# Substitutions in a minibinder against Holosalinivirus single-strand binding protein

The target was the single-strand binding protein of Holosalinivirus.

Target sequence: MGSLNKAQIIGNLGEDPQLRQTGGGDSVCNMSVATNESYTRDDGTEVQNTEWHDVVAWGRLGEICTEYLSKGSSLYVEGKIVTNKYTDSDGIERYSTEIKAQEVTFLGGNDSGAPRGDGAPTSQSASAGGGGPDDGRKPGEDFEPDDELPF

Starting minibinder: LLRRIKRQQERIRAYLRRLLRAVRRAAGDPEARRRLLRELVRDFDRSLDALVDLQAAAFDRDEEAYRYLRQAYRINRQYYRYYKRELAAAQ

Here is the predicted structure of the unmutated complex.
């Protein structure tokens, strides 16, 4: 009997993809993806839940993500859940979870630099409205480093 | 492989910690702080490049080393982004 480690999300980028390349030409792309859920409470109040996901894409997939996606872009991500642990300078164990992407599908419908007759995805404001950049505060944005650098 | 990586990271960390402390000590001297922040940001950037090289080497070959390197990369990137913002605010 095998096991399965797979996460699937559809959401919007909170910032432009962050690409770095190795000396050998490999690429790594780091992305932050917001998923939003809304529901109506019994009293008619609308509630929005935003969950932030760290996504890493390697190689050609990472290059393509960087080339075609930007802040607010809608995407489907499928990949492996990876959780890492370290002990900070105060002796407290910290955990971080990310998705190592195996597949990314672009849902915004835009191409790389060619103008379209409609002039762009016309629904981008609708996608941004649910998880707007100023509204989607990612865990860790309040990070204040000490001078003990744990790594 | 992982043991060698950790030794390399300890040397880089020791260097970066000295710069971090120097920036803290320069709090009362805006010009010196700005100069040190430029150096700090540049050297964190170089650290991230080195970490990416190591991640690529470990990717799909040494899962323990890869996990360590991902965590090192994430923490160094948090510092890099924080101090890059600090540098922008100091100019």

All structures and effects on binding reported here came from computation, not experiment.

## p.Ala56Leu and p.Arg70Tyr

Binder Ala56 rested against target Asp26 and Trp58, while Arg70 hydrogen-bonded to target Asn30, lay against Val56 and paired with Glu98. The prediction flagged this design as far looser than the starting one, and no reliable complex emerged. Tyrosine cannot supply arginine's charge, and leucine may have crowded the space beside target Trp58.

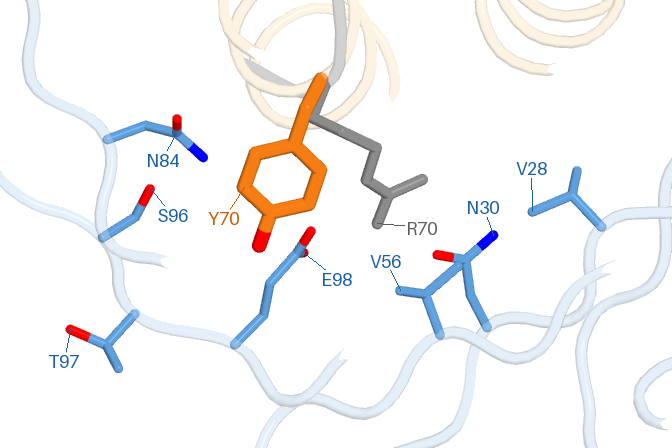
p.Arg70Tyr overlaid on the earlier pose near target Asn30, Val56 and Glu98, with the old side chain gray, the new orange and target residues blue. Here and below, any dashes link polar atoms that lie close in one sampled model; the discussion ignores those that don't recur across predictions.

## p.Ile12Ala and p.Gln71Asn

Binder Ile12 had no persistent target contact; Gln71 touched target Asn84, Tyr86 and Phe151 and hydrogen-bonded to Ser96. Built from the starting sequence, the variant was predicted to be the stronger binder and became the working design. Asn71 kept only target Tyr86 and Phe151, and Ala12 made no contact, so the contacts did not explain the gain.

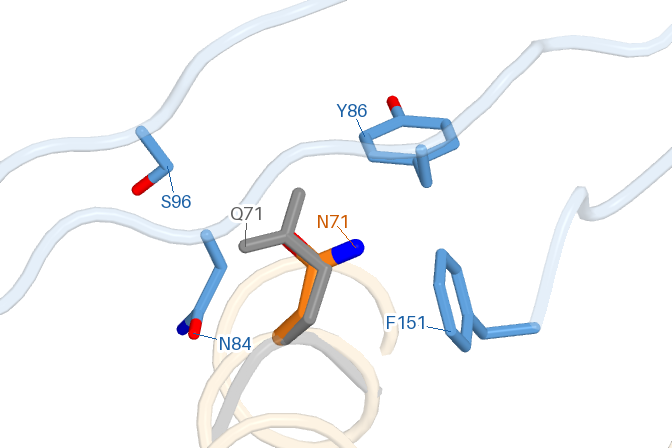
p.Gln71Asn beside target Asn84, Tyr86, Ser96 and Phe151.

## p.Arg17Asn and p.Asn71Val

Binder Arg17 hydrogen-bonded to the backbone of target Glu148 and Leu149, and Asn71 lay against target Tyr86 and Phe151. With both replaced, the binder was expected to engage the target about as before, and the working design stood. Asn17 retained the bond to target Leu149, while Val71 kept the aromatic contacts and added target Asn84. Position 71 apparently did not require a polar group.

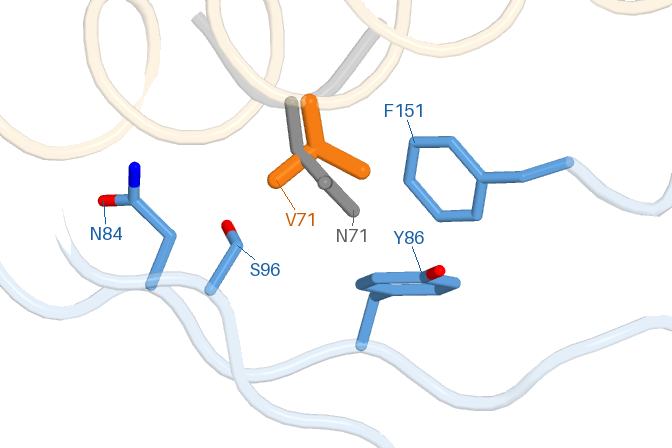
p.Asn71Val beside target Asn84, Tyr86 and Phe151.

## p.Arg17Lys and p.Tyr82Leu

Binder Arg17 held the target backbone at Glu148 and Leu149, and Tyr82 covered target Phe143 and Pro145. The pair amounted to a predicted downgrade and was dropped. Lys17 still touched target Glu148 but, unlike arginine or asparagine, made no backbone hydrogen bond; Leu82 lost target Phe143. Either change could have loosened the hold on the target's tail.

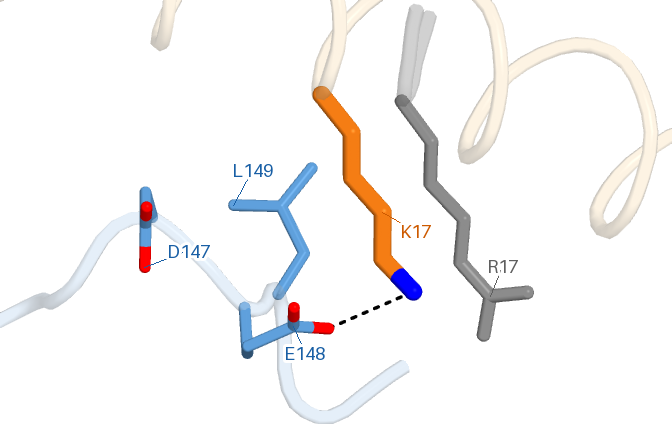
p.Arg17Lys beside target Asp147, Glu148 and Leu149.

## p.Asp60Leu, p.Arg70Ile and p.Ala72Val

Binder Asp60 grazed target Lys100, Arg70 linked target Asn30 and Glu98, and Ala72 met target Phe151. Relative to the working design, this one was predicted to bind far worse, and its placement was uncertain. Isoleucine cannot make arginine's polar contacts, although the other substitutions may also have contributed.

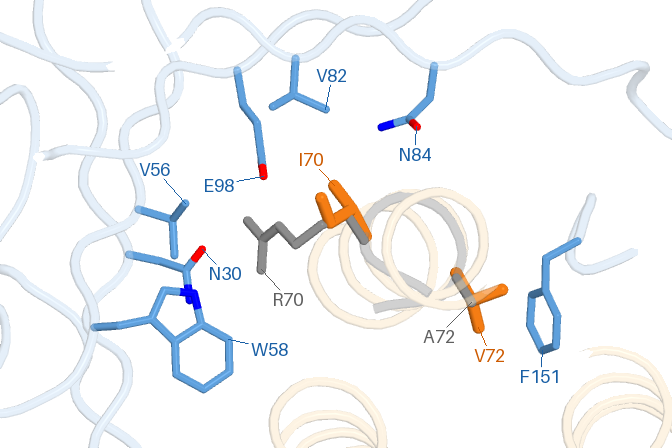
p.Arg70Ile and p.Ala72Val near target Asn30, Val56, Glu98 and Phe151.

## p.Leu20Tyr and p.Asp49Gln

Binder Leu20 touched target Asp147, and Asp49 formed a salt bridge with target Arg20. The design was modelled as looser and set aside. Tyr20 added a hydrogen bond to the backbone of target Asp146, and Gln49 bonded to target Arg20 and the Gln21 backbone. These neutral bonds perhaps failed to repay the lost charge pair and binder Leu16's lost contact with target Leu149.

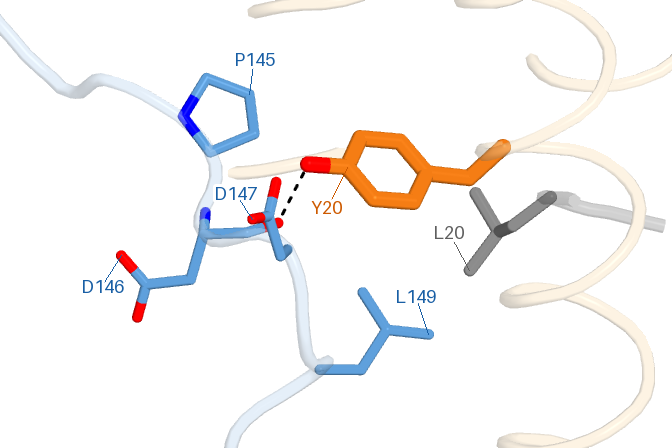
p.Leu20Tyr beside target Asp146, Asp147 and Leu149.

## p.Gln55Lys, p.Arg70Lys and p.Asn71Leu

Binder Gln55 lay against target Trp58, Arg70 joined target Asn30 and Glu98, and Asn71 met target Tyr86 and Phe151. Derived from the working design, this variant was computed to be much the weaker binder, with no dependable pose. Lysine preserves charge but lacks arginine's branched hydrogen-bonding group, a possible cause that the accompanying substitutions left unproven.

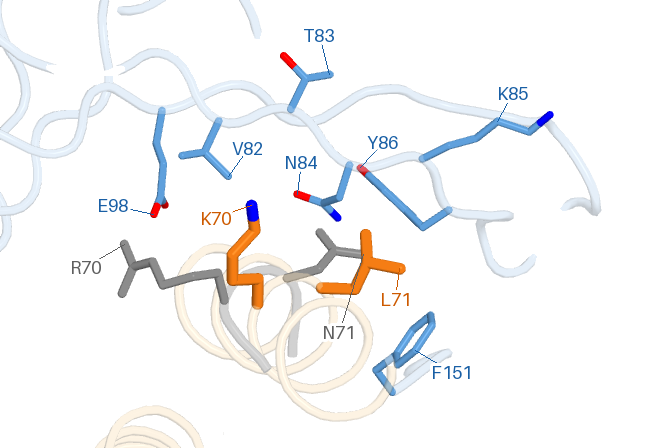
p.Arg70Lys and p.Asn71Leu near target Asn84, Tyr86, Glu98 and Phe151.

## p.Arg21Glu, p.Arg24Trp and p.Tyr73Leu

Binder Arg21 paired with target Asp147 and Glu148, Arg24 paired with Asp147, and Tyr73 leaned on target Arg20. The altered binder was predicted to engage far less readily and was discarded. It found no convincing position, plausibly because positive charges facing the acidic tail had been removed or reversed.

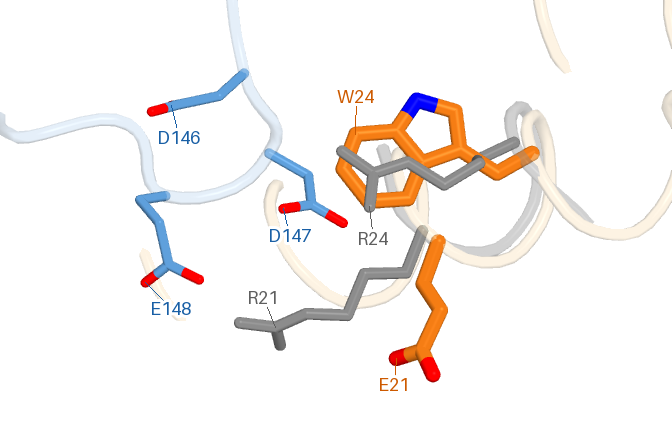
p.Arg24Trp and p.Arg21Glu overlaid on the earlier pose beside target Asp146, Asp147 and Glu148.

## p.Glu39Arg and p.Gln55Gly

Binder Glu39 made no lasting target contact, and Gln55 rested on target Trp58. Together the substitutions were a predicted upgrade, and both entered the working design. Arg39 remained uninvolved and Gly55 only brushed target Trp58, but binder Ala56 regained that ring, Asp60 paired with target Lys100, and Asp49 reached target Thr22. Removing a side chain may have let its neighbours settle; a more positive binder may also have suited the acidic target.

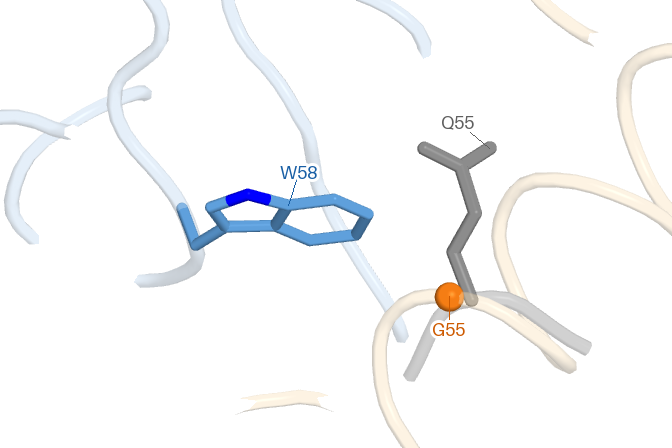
p.Gln55Gly beside target Trp58.

## p.Asp53Ser, p.Arg67Gln and p.Tyr79Trp

Binder Asp53 hydrogen-bonded to target Thr22, and Arg67 touched target Val82 and Asn84. Tyr79 lay along the target's tail, hydrogen-bonding to Asp146 and the Leu149 backbone. Against the working design, the variant was predicted to bind worse and was not kept. Gln67 preserved its contacts, but Ser53 hardly reached the target, and Trp79 stayed against the tail without hydrogen bonds. Losing those bonds, including any made by tyrosine's hydroxyl, was a likely cost.

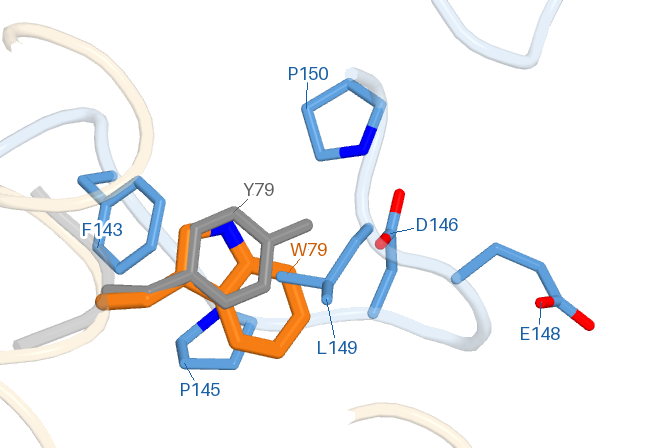
p.Tyr79Trp among target Phe143, Pro145, Asp146, Glu148 and Leu149.

## p.Arg24Pro and p.Ala72Phe

Binder Arg24 paired with target Asp147, and Ala72 sat against target Phe151. This design was computed to be looser than the working design, which was retained. The pose shifted, neither new residue held the target, and binder Leu20 and Arg21 lost target Asp147. Proline may have disturbed the first helix, or phenylalanine may have been too bulky beside target Phe151.

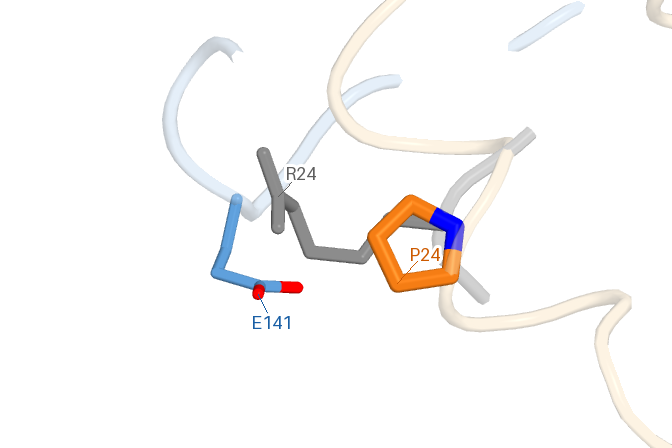
p.Arg24Pro near target Glu141, with the old binder overlaid on the new pose.

## p.Asp43Ala, p.Asp53Glu and p.Phe59Gly

Binder Asp43 had no stable target contact, Asp53 bonded to target Thr22 near the like-charged Asp26, and Phe59 covered target Trp58 and Lys100. The resulting variant was modelled as the stronger binder and became the working design. Glu53 reproduced aspartate's contacts, Ala43 made none, and Gly59 merely skimmed target Lys100. The contacts offered no explanation, though glycine may have eased the binder's loop.

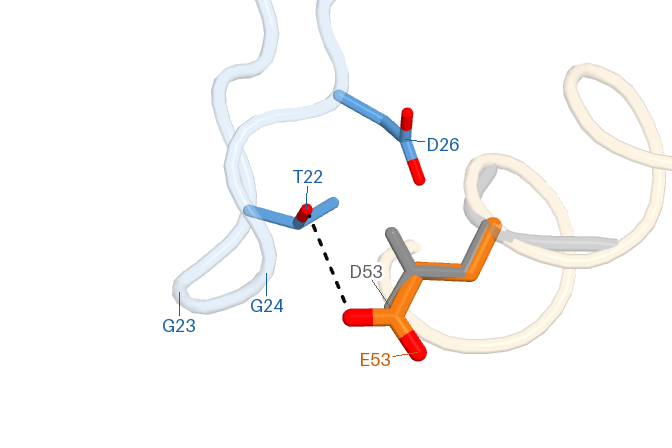
p.Asp53Glu beside target Thr22, Gly23, Gly24 and Asp26.

## p.Arg21His and p.Val52Phe

Binder Arg21 touched target Asp147 and paired with Glu148; Val52 nestled among target Arg20, Thr22, Asp26 and Val28. After substitution, the binder was expected to associate far less readily and was abandoned. No credible complex formed. Phenylalanine may have overfilled valine's niche, and the mostly neutral histidine would poorly replace a salt bridge.

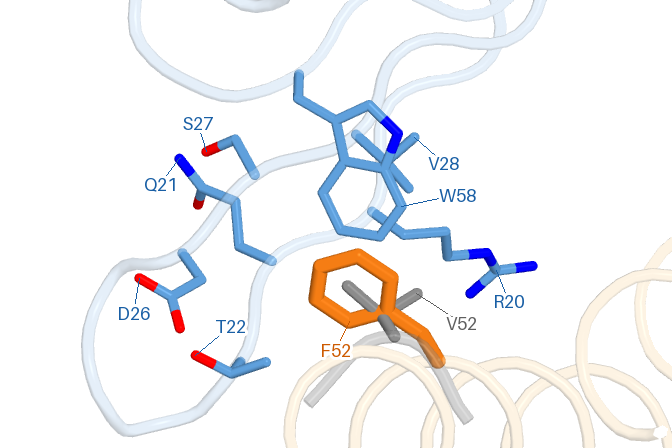
p.Val52Phe among target Arg20, Thr22, Asp26 and Val28.

## p.Glu53Asp and p.Tyr66His

Binder Glu53 bonded to target Thr22, while Tyr66 hydrogen-bonded to target Trp58 and lay against it and Lys100. The pair was a large predicted downgrade, without a trustworthy pose, and was rejected. Because earlier designs had accommodated Asp53, suspicion fell mainly on histidine's smaller ring and shorter reach.

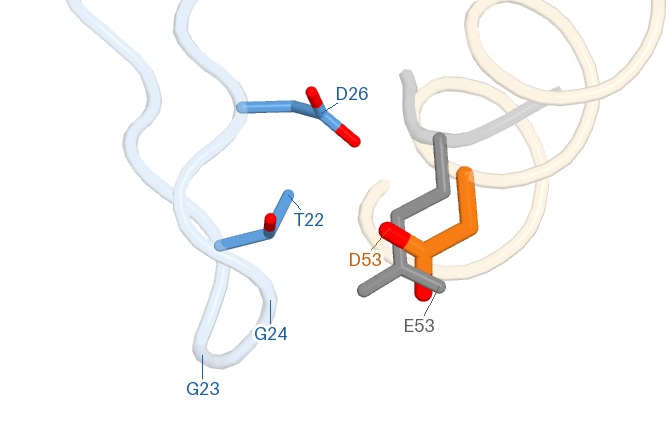
p.Glu53Asp overlaid on the earlier pose beside target Thr22 and Asp26.

## p.Ser47Asn and p.Ala50Ile

Neither binder Ser47 nor Ala50 consistently touched the target. Compared with the working design, the variant was expected to bind about the same and was not adopted. Asn47 glanced off target Phe151 and Ile50 made no contact, suggesting peripheral positions. Gains and losses elsewhere, including around target Phe151, may have balanced.

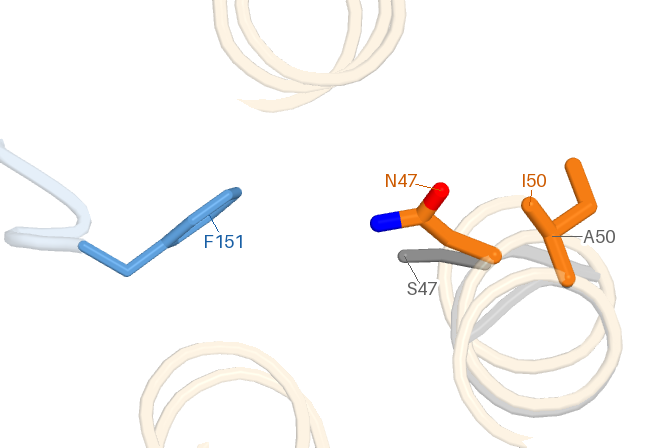
p.Ser47Asn and p.Ala50Ile with target Phe151.

## p.Asp60Leu and p.Tyr73Phe

Binder Asp60 now paired with target Lys100, and Tyr73 rested on target Arg20 and Val28. The prediction flagged the design as much looser, and it went no further. Leu60 lost target contact, while Phe73 kept target Arg20 but exchanged Val28 for Asn30. The missing salt bridge could have mattered, as could leucine's fit in the loop or the absent tyrosine hydroxyl.

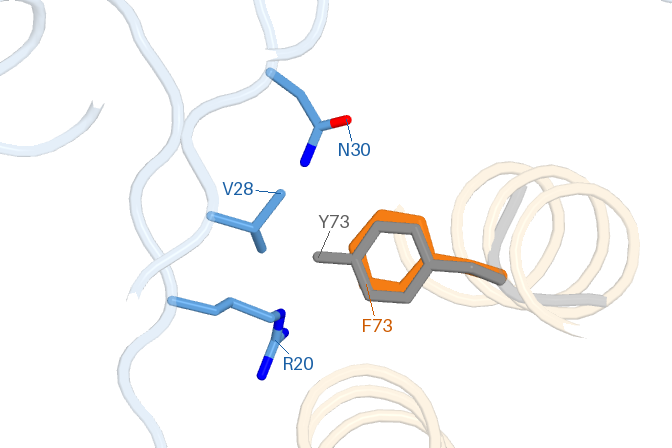
p.Tyr73Phe beside target Arg20, Val28 and Asn30.

## p.Tyr66Trp and p.Tyr73Arg

Binder Tyr66 engaged target Trp58 and Lys100, and Tyr73 covered target Arg20 and Val28. Made from the working design, this variant was predicted to be far the weaker binder and could not be placed reliably. Tryptophan may not have fitted tyrosine's site, and Arg73 would have brought a like charge toward target Arg20.

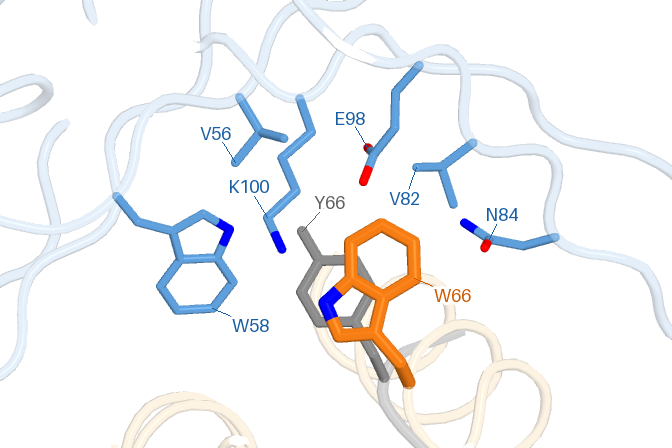
p.Tyr66Trp overlaid on the earlier pose near target Val56, Trp58 and Lys100.

## The resulting design and the target's preferences

The best design carried p.Ile12Ala, p.Glu39Arg, p.Asp43Ala, p.Asp53Glu, p.Gln55Gly, p.Phe59Gly and p.Gln71Asn. It was predicted to bind far better than the start, with a confidently modelled interface.

Final sequence: LLRRIKRQQERARAYLRRLLRAVRRAAGDPEARRRLLRRLVRAFDRSLDALVELGAAAGDRDEEAYRYLRNAYRINRQYYRYYKRELAAAQ

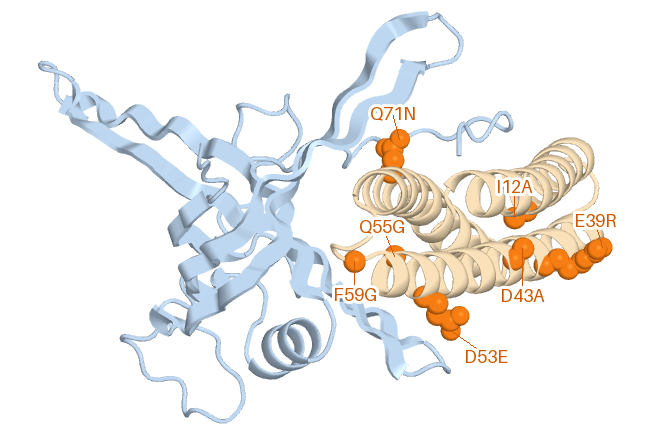
The final complex, with the target pale blue, the binder pale orange and side chains differing from the start as orange spheres.

No substitution was examined alone, so the preferences remained inferences. Along the target's acidic tail, the predictions favored binder arginines at 21 and 24 facing Asp147 and Glu148, and a backbone hydrogen-bond donor at 17. They also favored tyrosines at 79 and 82 against target Phe143 and Pro145, and a small Ala72 beside target Phe151.

On the target's strands, they favored binder Arg70 between target Asn30 and Glu98, Tyr66 against target Trp58, and Tyr73 and a compact Val52 near target Arg20 and Val28. Acidic binder residues suited position 49, opposite target Arg20; position 53, beside target Thr22; and position 60, opposite target Lys100. The best design had small residues at 55, 56 and 59 near target Trp58, while position 71 accepted asparagine or valine.

The predictions argued against added bulk at binder positions 52, 56 and 72, against removing the paired charges, and against even conservative replacement of Tyr66, Arg70 or Tyr73.